# Fitting an antibody Fv to a bacterial cold-shock domain

A site that mixes exposed aromatic rings with charges of both signs poses two problems at once: a binder must cover the rings, and it must accommodate the polar groups that it separates from water in doing so. The target here, a bacterial protein containing a cold-shock domain (CSD), presents such a site. Its strands display tryptophan, tyrosine and phenylalanine, while the surrounding loops carry aspartate, lysine and arginine.

Target sequence: MAEREVGTVKWFNNDKGYGFIERDAGGDIFVHYSAIQGSGYRSLEDGQRVEFAVAEGPRGLQAQEVNRIAD

Starting antibody Fv: VH: EVQLVQSGAEVKKPGESLKISCKGSGYTFTDYFIGWVRQMPGKGLEWMGDILPEYSFPTYSEKFKVQVTISADKSISTAYLQWSSLKASDTAMYYCARQDVSSTSPGVSGLDYWGQGTLVTVSS VL: DIVMTQTPLSLSVTPGQPASISCRSSQSHPYLDSVSSLHWYLQKPGQSPQLLIYKASKRASGVPDRFSGSGSGTDFTLKISRVEAEDVGVYYCSQDFMLSTTFGQGTKVEIK

Modelled complex:
């Protein structure tokens, strides 16, 4: 939980409220809309750079505390 | 010429297993969810669940999550719907349909192409 | 959890007259504009469903401009400006919500 990763949103489906992040460390990780932090959008854009924590969820590993970053 | 071609009609008895298929062609299969929709005789459409073939990542309606298994083999562009033990109440038409994974694409969203349907009849 | 309610459930229309179908969701989308997740389908007799309107108001390829969709929030409408014989069938709205999709009960449109 203390360790943060960086990755790129591979895609996010606004209709379903989830997507996948391509981790810089390798592999893809699931992201649910409720994990997106900040005031404003609870959505992500394809290609958006993000930072996140890795946690266990009902479907395996998932991103938590996801923040958009400028790159 | 996007196509979703489903396996043929089935006549089964209660307690038997069944696996029906939906083969996609004319597009990049892993760019789309494949959803399964049930239509009981004379009734409306019910979304059963879908699968994201790239990751073999199924999602189920609460109603169906213990009744069926949704799977895919992306190497042959095919999704599957499977029962371990059929009931007479499973008698219905079953459709597959695709949906773009990207909601920010300028293309069409929603279930834009549908299979022809697979009629499953379960009777003693 | 989300319920999509269509009204009317059945509609008998004189050829050339307008028709209107309402779709109401039991909840607003918690974080997104529900317009983008609201779609309309037509199932003609003996056929598979086909996408008619997507993102509340956009016509799918080949759909005549007599079909139009509108709405926002929880209330959406499909209109047919002049009903023709080939428009008969059952119309369904759907909304993607969270990890699932929900259809309305359907509206059967007939010619009288």
């Amino acid at each position: 939980m203390a360790e943060r990763e960086v990755g790129t949103v591979k895609w996010f489906n606004n209709d379903k409220g989830y997507g996948f992040i391509e981790r810089d460390a390798g592999g893809d990780i699931f992201v649910h809309y409720s994990a997106i932090q900040g005031s404003g959008y609870r959505s992500l854009e394809d290609g958006q750079r993000v930072e996140f924590a890795v946690a266990e969820g009902p479907r395996g590993l998932q991103a938590q505390e996801v923040n958009r970053i400028a790159d | 010429e996007v196509q979703l071609v489903q396996s043929g009609a089935e006549v089964k008895k209660p307690g038997e297993s069944l696996k029906i298929s939906c083969k996609g062609s004319g597009y990049t299969f892993t760019d789309y969810f494949i959803g399964w929709v049930r239509q009981m005789p004379g009734k409306g459409l019910e979304w059963m669940g879908d699968i994201l073939p790239e990751y073999s990542f199924p999602t189920y309606s609460e109603k169906f999550k213990v009744q069926v298994t949704i799977s895919a083999d992306k190497s042959i562009s095919t999704a599957y719907l499977q029962w371990s033990s059929l009931k007479a109440s499973d008698t219905a038409m079953y459709y597959c349909a695709r949906q773009d994974v990207s909601s920010t694409s300028p293309g069409v969203s929603g279930l834009d192409y549908w299979g022809q349907g697979t009629l499953v009849t379960v009777s003693s | 959890d989300i319920v999509m309610t269509q009204t009317p459930l059945s509609l008998s229309v004189t050829p050339g007259q307008p028709a209107s179908i309402s779709c109401r969701s039991s909840q607003s989308h918690p974080y997104l504009d529900s317009v983008s997740s609201l779609h309309w389908y037509l199932q003609k007799p003996g056929q598979s469903p086909q996408l008619l309107i997507y993102k509340a108001s956009k016509r799918a390829s080949g759909v005549p401009d007599r079909f139009s969709g509108s709405g926002s929030g929880t209330d959406f409408t499909l209109k047919i400006s002049r009903v023709e014989a080939e428009d008969v069938g059952v119309y369904y709205c759907s909304q993607d919500f969270m990890l699932s999709t929900t259809f309305g009960q359907g509206t059967k449109v007939e010619i009288k």

All structures and binding changes here come from scored predictions, with nothing measured at the bench. Each candidate is ranked against the baseline, the best design up to that point. Binder residues are marked VH or VL, and numbering is sequential along each chain rather than following an antibody convention.

## 1. VL D96K

The mutation D96K in VL ranks worse than the starting design. VL Asp96, in CDR-L3, lies against target Asp15, placing two negative charges close together. Lysine might be expected to turn that repulsion into attraction, but the candidate has no reliably predicted binding arrangement. The longer side chain may not fit, although no contacts are available to test the idea.

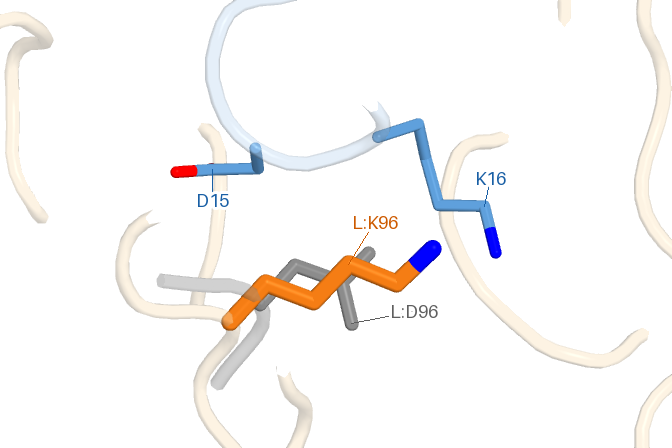
VL D96K near target Asp15 and Lys16, with the old binder laid onto the new pose, the old side chain gray, the new one orange and target residues blue. Here and below, any dashes link polar atoms that lie close in one sampled model; the discussion ignores those that don't recur across predictions.

## 2. VL P30L

Predicted binding is weaker with VL P30L. VL Pro30 makes no consistent contact with the target, yet with leucine in its place the geometry of the complex becomes uncertain. Because proline restricts the backbone, it may help shape CDR-L1 so that the neighboring VL Tyr31 and Leu32 meet the target. The proline stays.

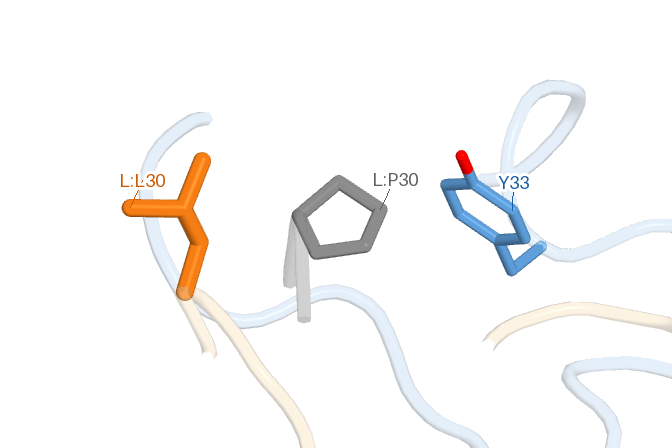
VL P30L, shown with target Tyr33.

## 3. VH L52F

VH L52F is disfavored by the calculation. In the baseline, VH Leu52 of CDR-H2 rests against target Trp11 and Phe20. Phenylalanine is also hydrophobic, but this candidate cannot be placed on the target with confidence. A plausible inference is that the space beside the two rings suits leucine better than a larger, flatter group.

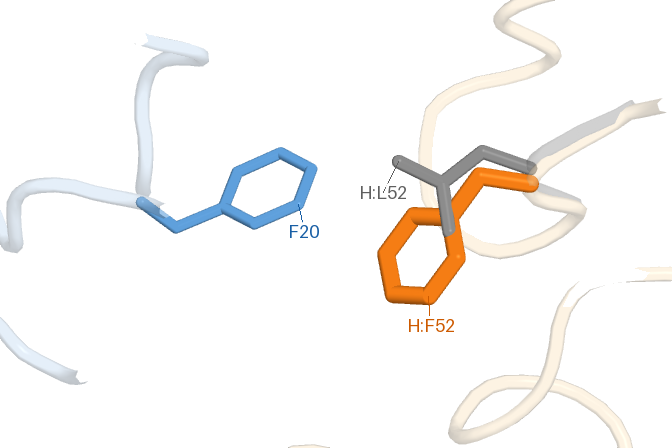
VH L52F beside target Phe20, with the old binder superimposed on the new pose.

## 4. VL S36H

With VL S36H, the ranking is essentially unchanged. VL Ser36 in CDR-L1 hydrogen-bonds to target Asp15, whereas histidine only grazes that residue. Elsewhere, VL Leu99 gains contact with target Lys16. Either the changes offset each other or the hydrogen bond contributes little, and the baseline keeps its serine.

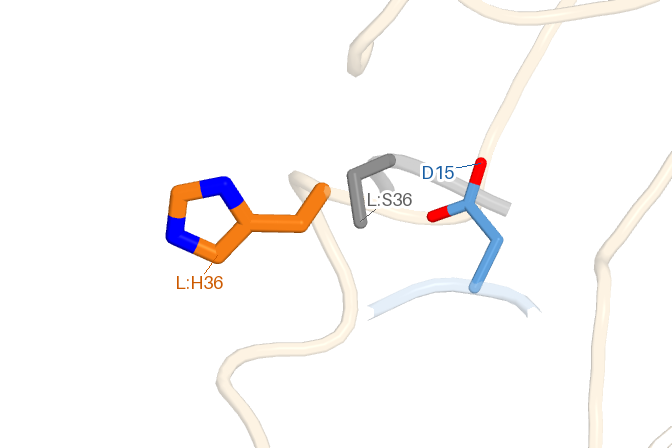
VL S36H and target Asp15.

## 5. VL Y31E

The VL Y31E candidate scores about level with the baseline. VL Tyr31 in CDR-L1 lies against target Tyr33 and Arg42. Glutamate keeps both contacts and adds a hydrogen bond between its backbone and that of Arg42, but forms no salt bridge with the arginine. The ring thus appears dispensable and the charge unhelpful, so the mutation is not carried forward.

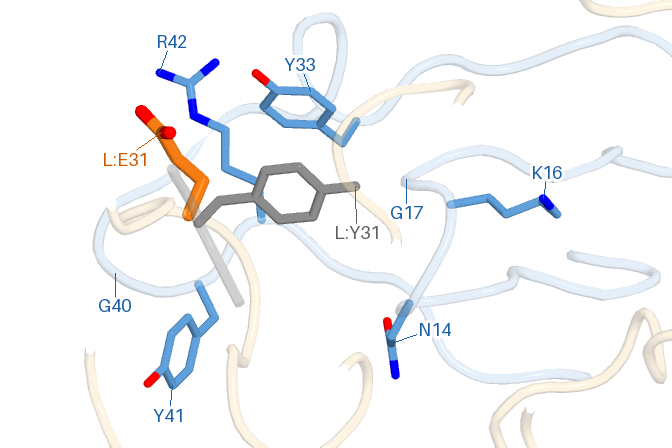
VL Y31E among target residues including Tyr33, Tyr41 and Arg42.

## 6. VH S102A

VH S102A leaves predicted binding about the same. The hydroxyl of VH Ser102, in CDR-H3, hydrogen-bonds to target Asp46. Alanine gives up that bond and retains only marginal contact, while VL Leu99 picks up target His32. A hydrogen bond can be worth little when water is an equally good partner, which may be the case here. The baseline is unchanged.

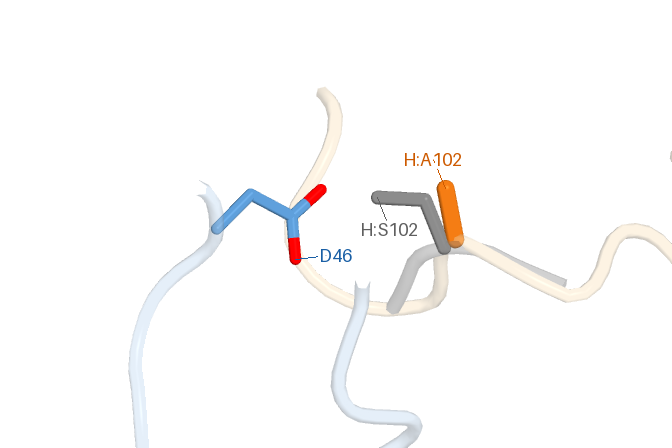
VH S102A and target Asp46.

## 7. VH F57Q

The candidate carrying VH F57Q ranks far worse. VH Phe57, in CDR-H2, sets its ring against target Tyr18, Phe30 and Arg59; with glutamine, no dependable model of the complex emerges. Phenylalanine offers a broad nonpolar face suited to both aromatic rings and arginine, and a smaller polar amide probably cannot replace it.

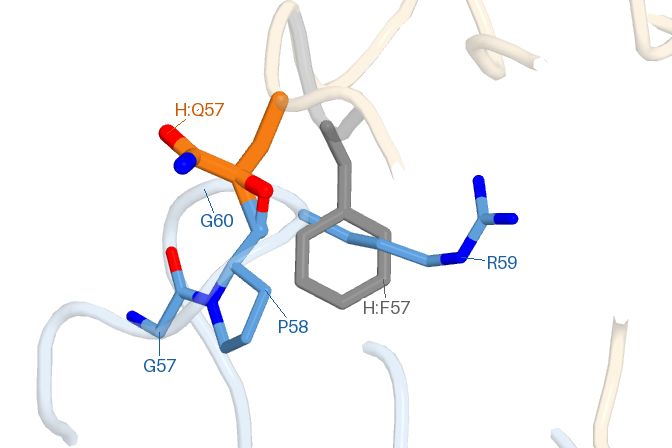
VH F57Q near target Gly57, Pro58, Arg59 and Gly60, with the old binder laid onto the new pose.

## 8. VH Y55L

VH Y55L is inferior by the score. VH Tyr55 in CDR-H2 does two jobs, packing against target Phe20 and Asp28 and hydrogen-bonding to target Lys10 and Asp28. Leucine has neither the ring nor the hydroxyl, and the placement of the binder becomes doubtful. Since both features disappear together, this candidate does not show which matters more.

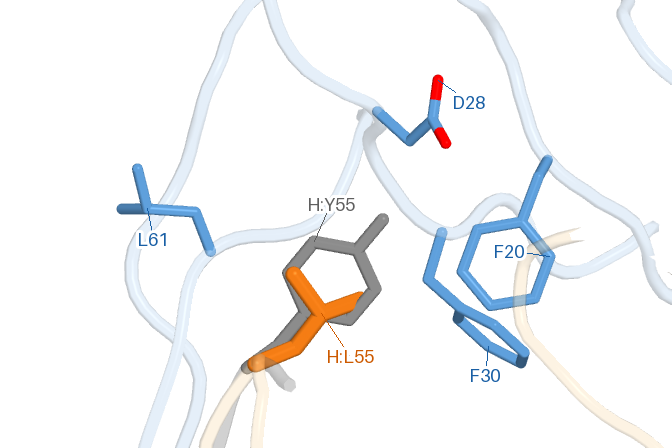
VH Y55L with target Phe20, Asp28, Phe30 and Leu61, the old binder overlaid on the new pose.

## 9. VL M98D

Predicted binding is stronger with VL M98D. VL Met98, in CDR-L3, leans on target Tyr33, and the shorter aspartate hardly reaches that ring. Nearby, however, VL Thr101 gains a hydrogen bond to target Lys16. The benefit may therefore be indirect, with an acidic residue letting the loop settle more favorably near the lysine. This candidate becomes the baseline.

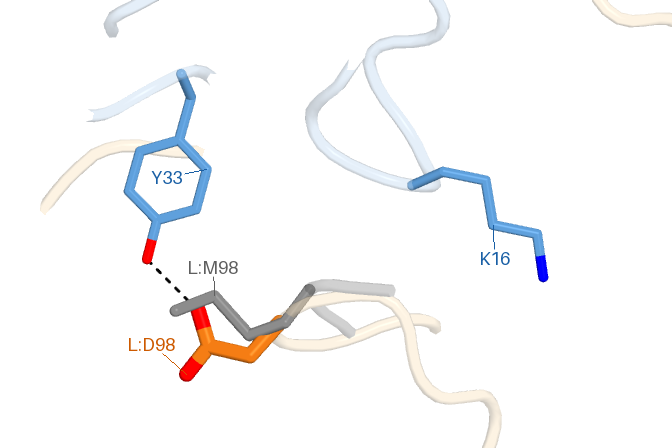
VL M98D with target Lys16 and Tyr33.

## 10. VH Y55F

Against the new baseline, VH Y55F is predicted to bind worse. Phenylalanine preserves the ring that meets target Phe20 but lacks the hydroxyl for hydrogen bonding to target Lys10 and Asp28, and the modelled complex is again unreliable. Read together with VH Y55L, the result suggests that hydrophobic bulk alone is insufficient here and that the hydroxyl matters. Tyrosine is retained.

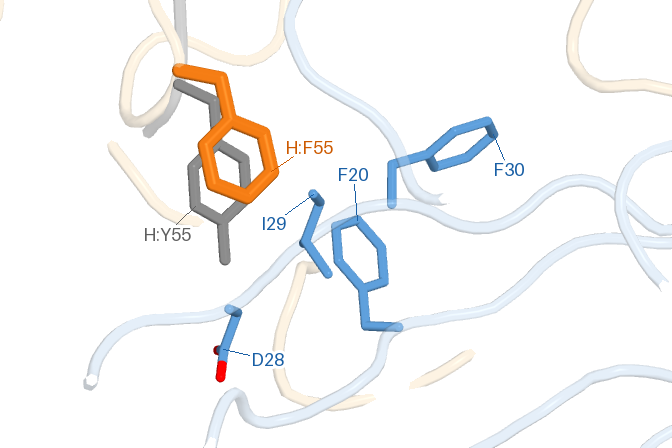
VH Y55F with target Phe20, Asp28, Ile29 and Phe30, the old binder superimposed on the new pose.

## 11. VL D98E

The calculation is indifferent to VL D98E. Where VL Asp98 only brushes target Tyr33, glutamate, longer by one methylene group, packs against it and forms a hydrogen bond. The added contact brings no clear gain, perhaps because ordering a more flexible side chain has its own cost. Either acid seems acceptable, and aspartate remains in the baseline.

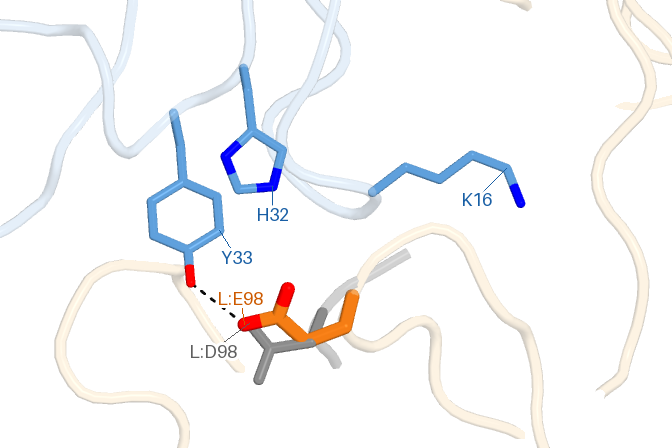
VL D98E with target Lys16, His32 and Tyr33.

## 12. VL L99M

VL L99M is favored by the calculation. VL Leu99 in CDR-L3 touches target Tyr18 and shares a backbone hydrogen bond with target Lys16. Methionine preserves both interactions and also reaches target Phe30 and His32, while VH Leu52 gains contact with Tyr18. The unbranched, polarizable side chain probably follows this aromatic surface more closely than leucine can. The mutation joins VL M98D in the baseline.

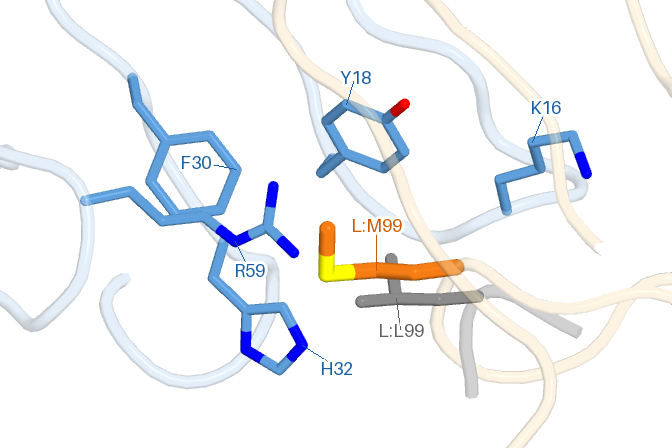
VL L99M with target Lys16, Tyr18, Phe30, His32 and Arg59.

## 13. VH S103N

VH S103N makes no appreciable difference to the ranking. VH Ser103 in CDR-H3 hydrogen-bonds to the backbone of target Phe12 and touches target Asn13 and Asn14. Asparagine keeps only the Asn14 contact, and VH Leu52 loses touch with target Tyr18. None of the lost interactions appears decisive, but with nothing gained, serine stays.

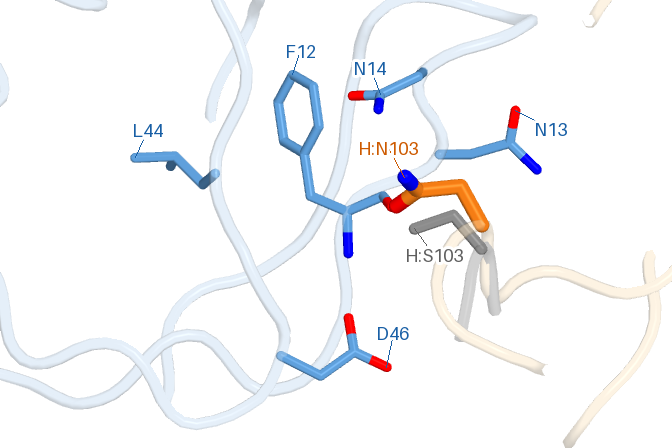
VH S103N with target Phe12, Asn13, Asn14, Leu44 and Asp46.

## 14. VL D98W

Predicted binding is far weaker with VL D98W. In the current baseline, VL Asp98 hydrogen-bonds to target His32 and rests against target Tyr33. Tryptophan keeps the Tyr33 contact but loses the hydrogen bond. Packing also disappears between VH Leu52 and target Tyr18, VH Phe57 and target Phe20, and VL Asp33 and target Tyr41.

Losses in both chains suggest that the bulky indole disturbs how the Fv sits. Taken together, the variants at this position point to a preference for an acid over a hydrophobic side chain.

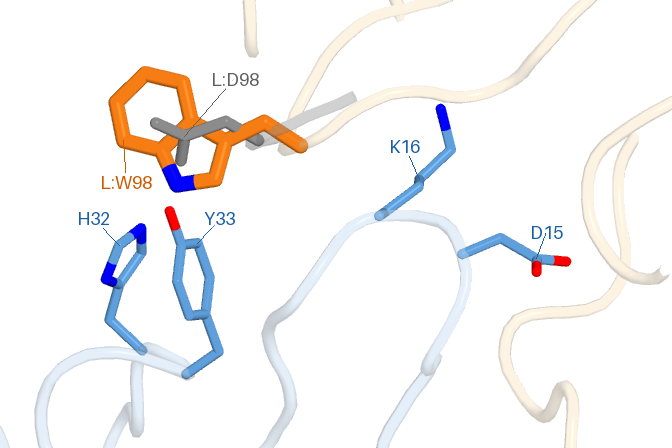
VL D98W with target Asp15, Lys16, His32 and Tyr33.

## 15. VL S100D

The VL S100D candidate ranks worse and is set aside. VL Ser100 in CDR-L3 makes only glancing contact with target Lys16. Aspartate finds no lasting partner on the target, and the contact between VH Leu52 and target Tyr18 lapses. These small changes do not explain the decline, but they show that an acid placed near a lysine need not pair with it.

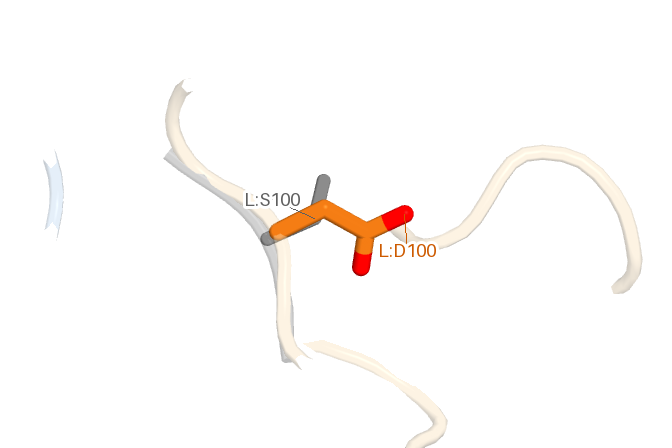
VL S100D, with no target residue close enough to be drawn.

## 16. VH F57E

VH F57E is strongly disfavored by the calculation. VH Phe57 now contacts target Tyr18, Phe20, Phe30 and Arg59. With glutamate the binder shifts, leaving the new side chain against target Leu61 and near the like charge of target Glu56. VH Phe33 in CDR-H1 loses its contacts with target Trp11, Lys16 and Tyr18.

New interactions fail to compensate: VH Asp50 forms a salt bridge with target Arg59, VH Thr59 touches the same arginine, and VH Tyr55 hydrogen-bonds to the backbone of target Asp28. Since neutral glutamine also ranks far worse, the missing ring is a likelier common cause than charge.

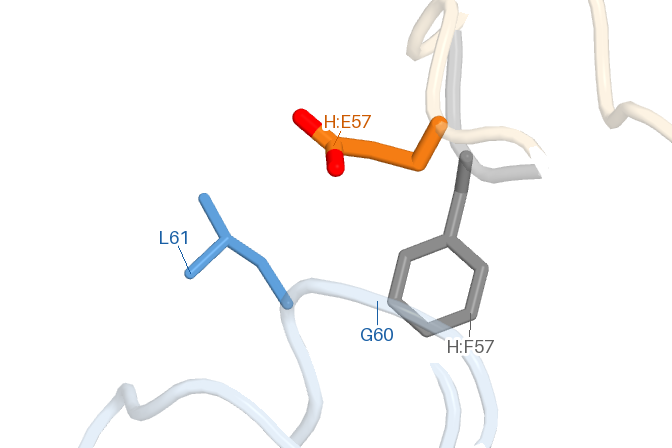
VH F57E near target Gly60 and Leu61, with the old binder laid onto the new pose.

## 17. VH S102R

VH S102R is superior by the score. Arginine replaces the hydrogen bond from VH Ser102 to target Asp46 with a salt bridge, and it also lies against target Trp11. The gain comes despite lost contacts between VH Leu52 and target Tyr18 and between VL Asp33 and target Tyr41.

The neutral result with alanine suggests that serine contributes little here. Arginine probably adds what both small residues lack, a positive charge and the reach to engage an acid and a ring together. The mutation is carried forward.

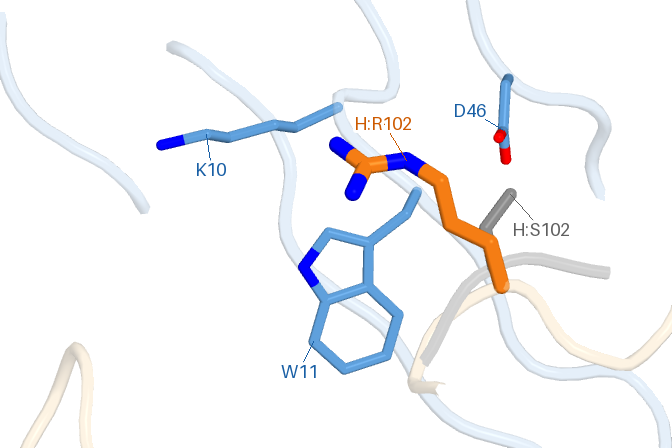
VH S102R with target Lys10, Trp11 and Asp46.

## The resulting design

Candidate 17 is the best overall, combining VL M98D, VL L99M and VH S102R. It ranks far better than the starting design, although its interface is predicted with only moderate confidence.

Final sequence: VH: EVQLVQSGAEVKKPGESLKISCKGSGYTFTDYFIGWVRQMPGKGLEWMGDILPEYSFPTYSEKFKVQVTISADKSISTAYLQWSSLKASDTAMYYCARQDVRSTSPGVSGLDYWGQGTLVTVSS VL: DIVMTQTPLSLSVTPGQPASISCRSSQSHPYLDSVSSLHWYLQKPGQSPQLLIYKASKRASGVPDRFSGSGSGTDFTLKISRVEAEDVGVYYCSQDFDMSTTFGQGTKVEIK

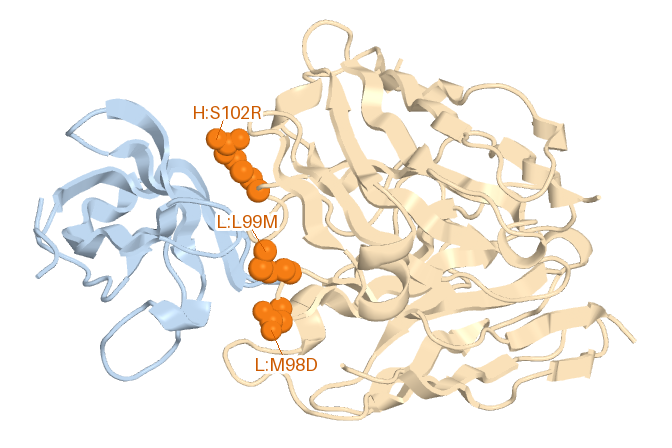
The whole final complex, with the target pale blue, the binder pale orange and the side chains that differ from the start as orange spheres.

## What this target wants from a binder

The predictions favor covering the target's aromatic strands with well-fitted nonpolar side chains. They call for a ring at VH 57, leucine rather than phenylalanine at VH 52, and flexible methionine at VL 99. At VH 55 they favor tyrosine, which combines packing against target Phe20 with hydrogen bonds to target Lys10 and Asp28. VH Phe33 also covers target Trp11 and Tyr18, and VH Asp50 pairs with target Lys16, though no candidate tests either position.

Around this core, the calculation rewards charge at particular places: arginine at VH 102, meeting target Asp46 and Trp11, and an acid at VL 98, beside target His32 and Tyr33. VL 31, VL 36 and VH 103 each tolerate the one replacement tried.

The largest predicted penalties come from a polar replacement for VH Phe57 and from tryptophan at VL 98. The predictions also argue against removing the hydroxyl of VH Tyr55, exchanging VL Pro30 for leucine, and assuming that a charge will help merely because an opposite charge lies nearby, as VL D96K and VL S100D illustrate.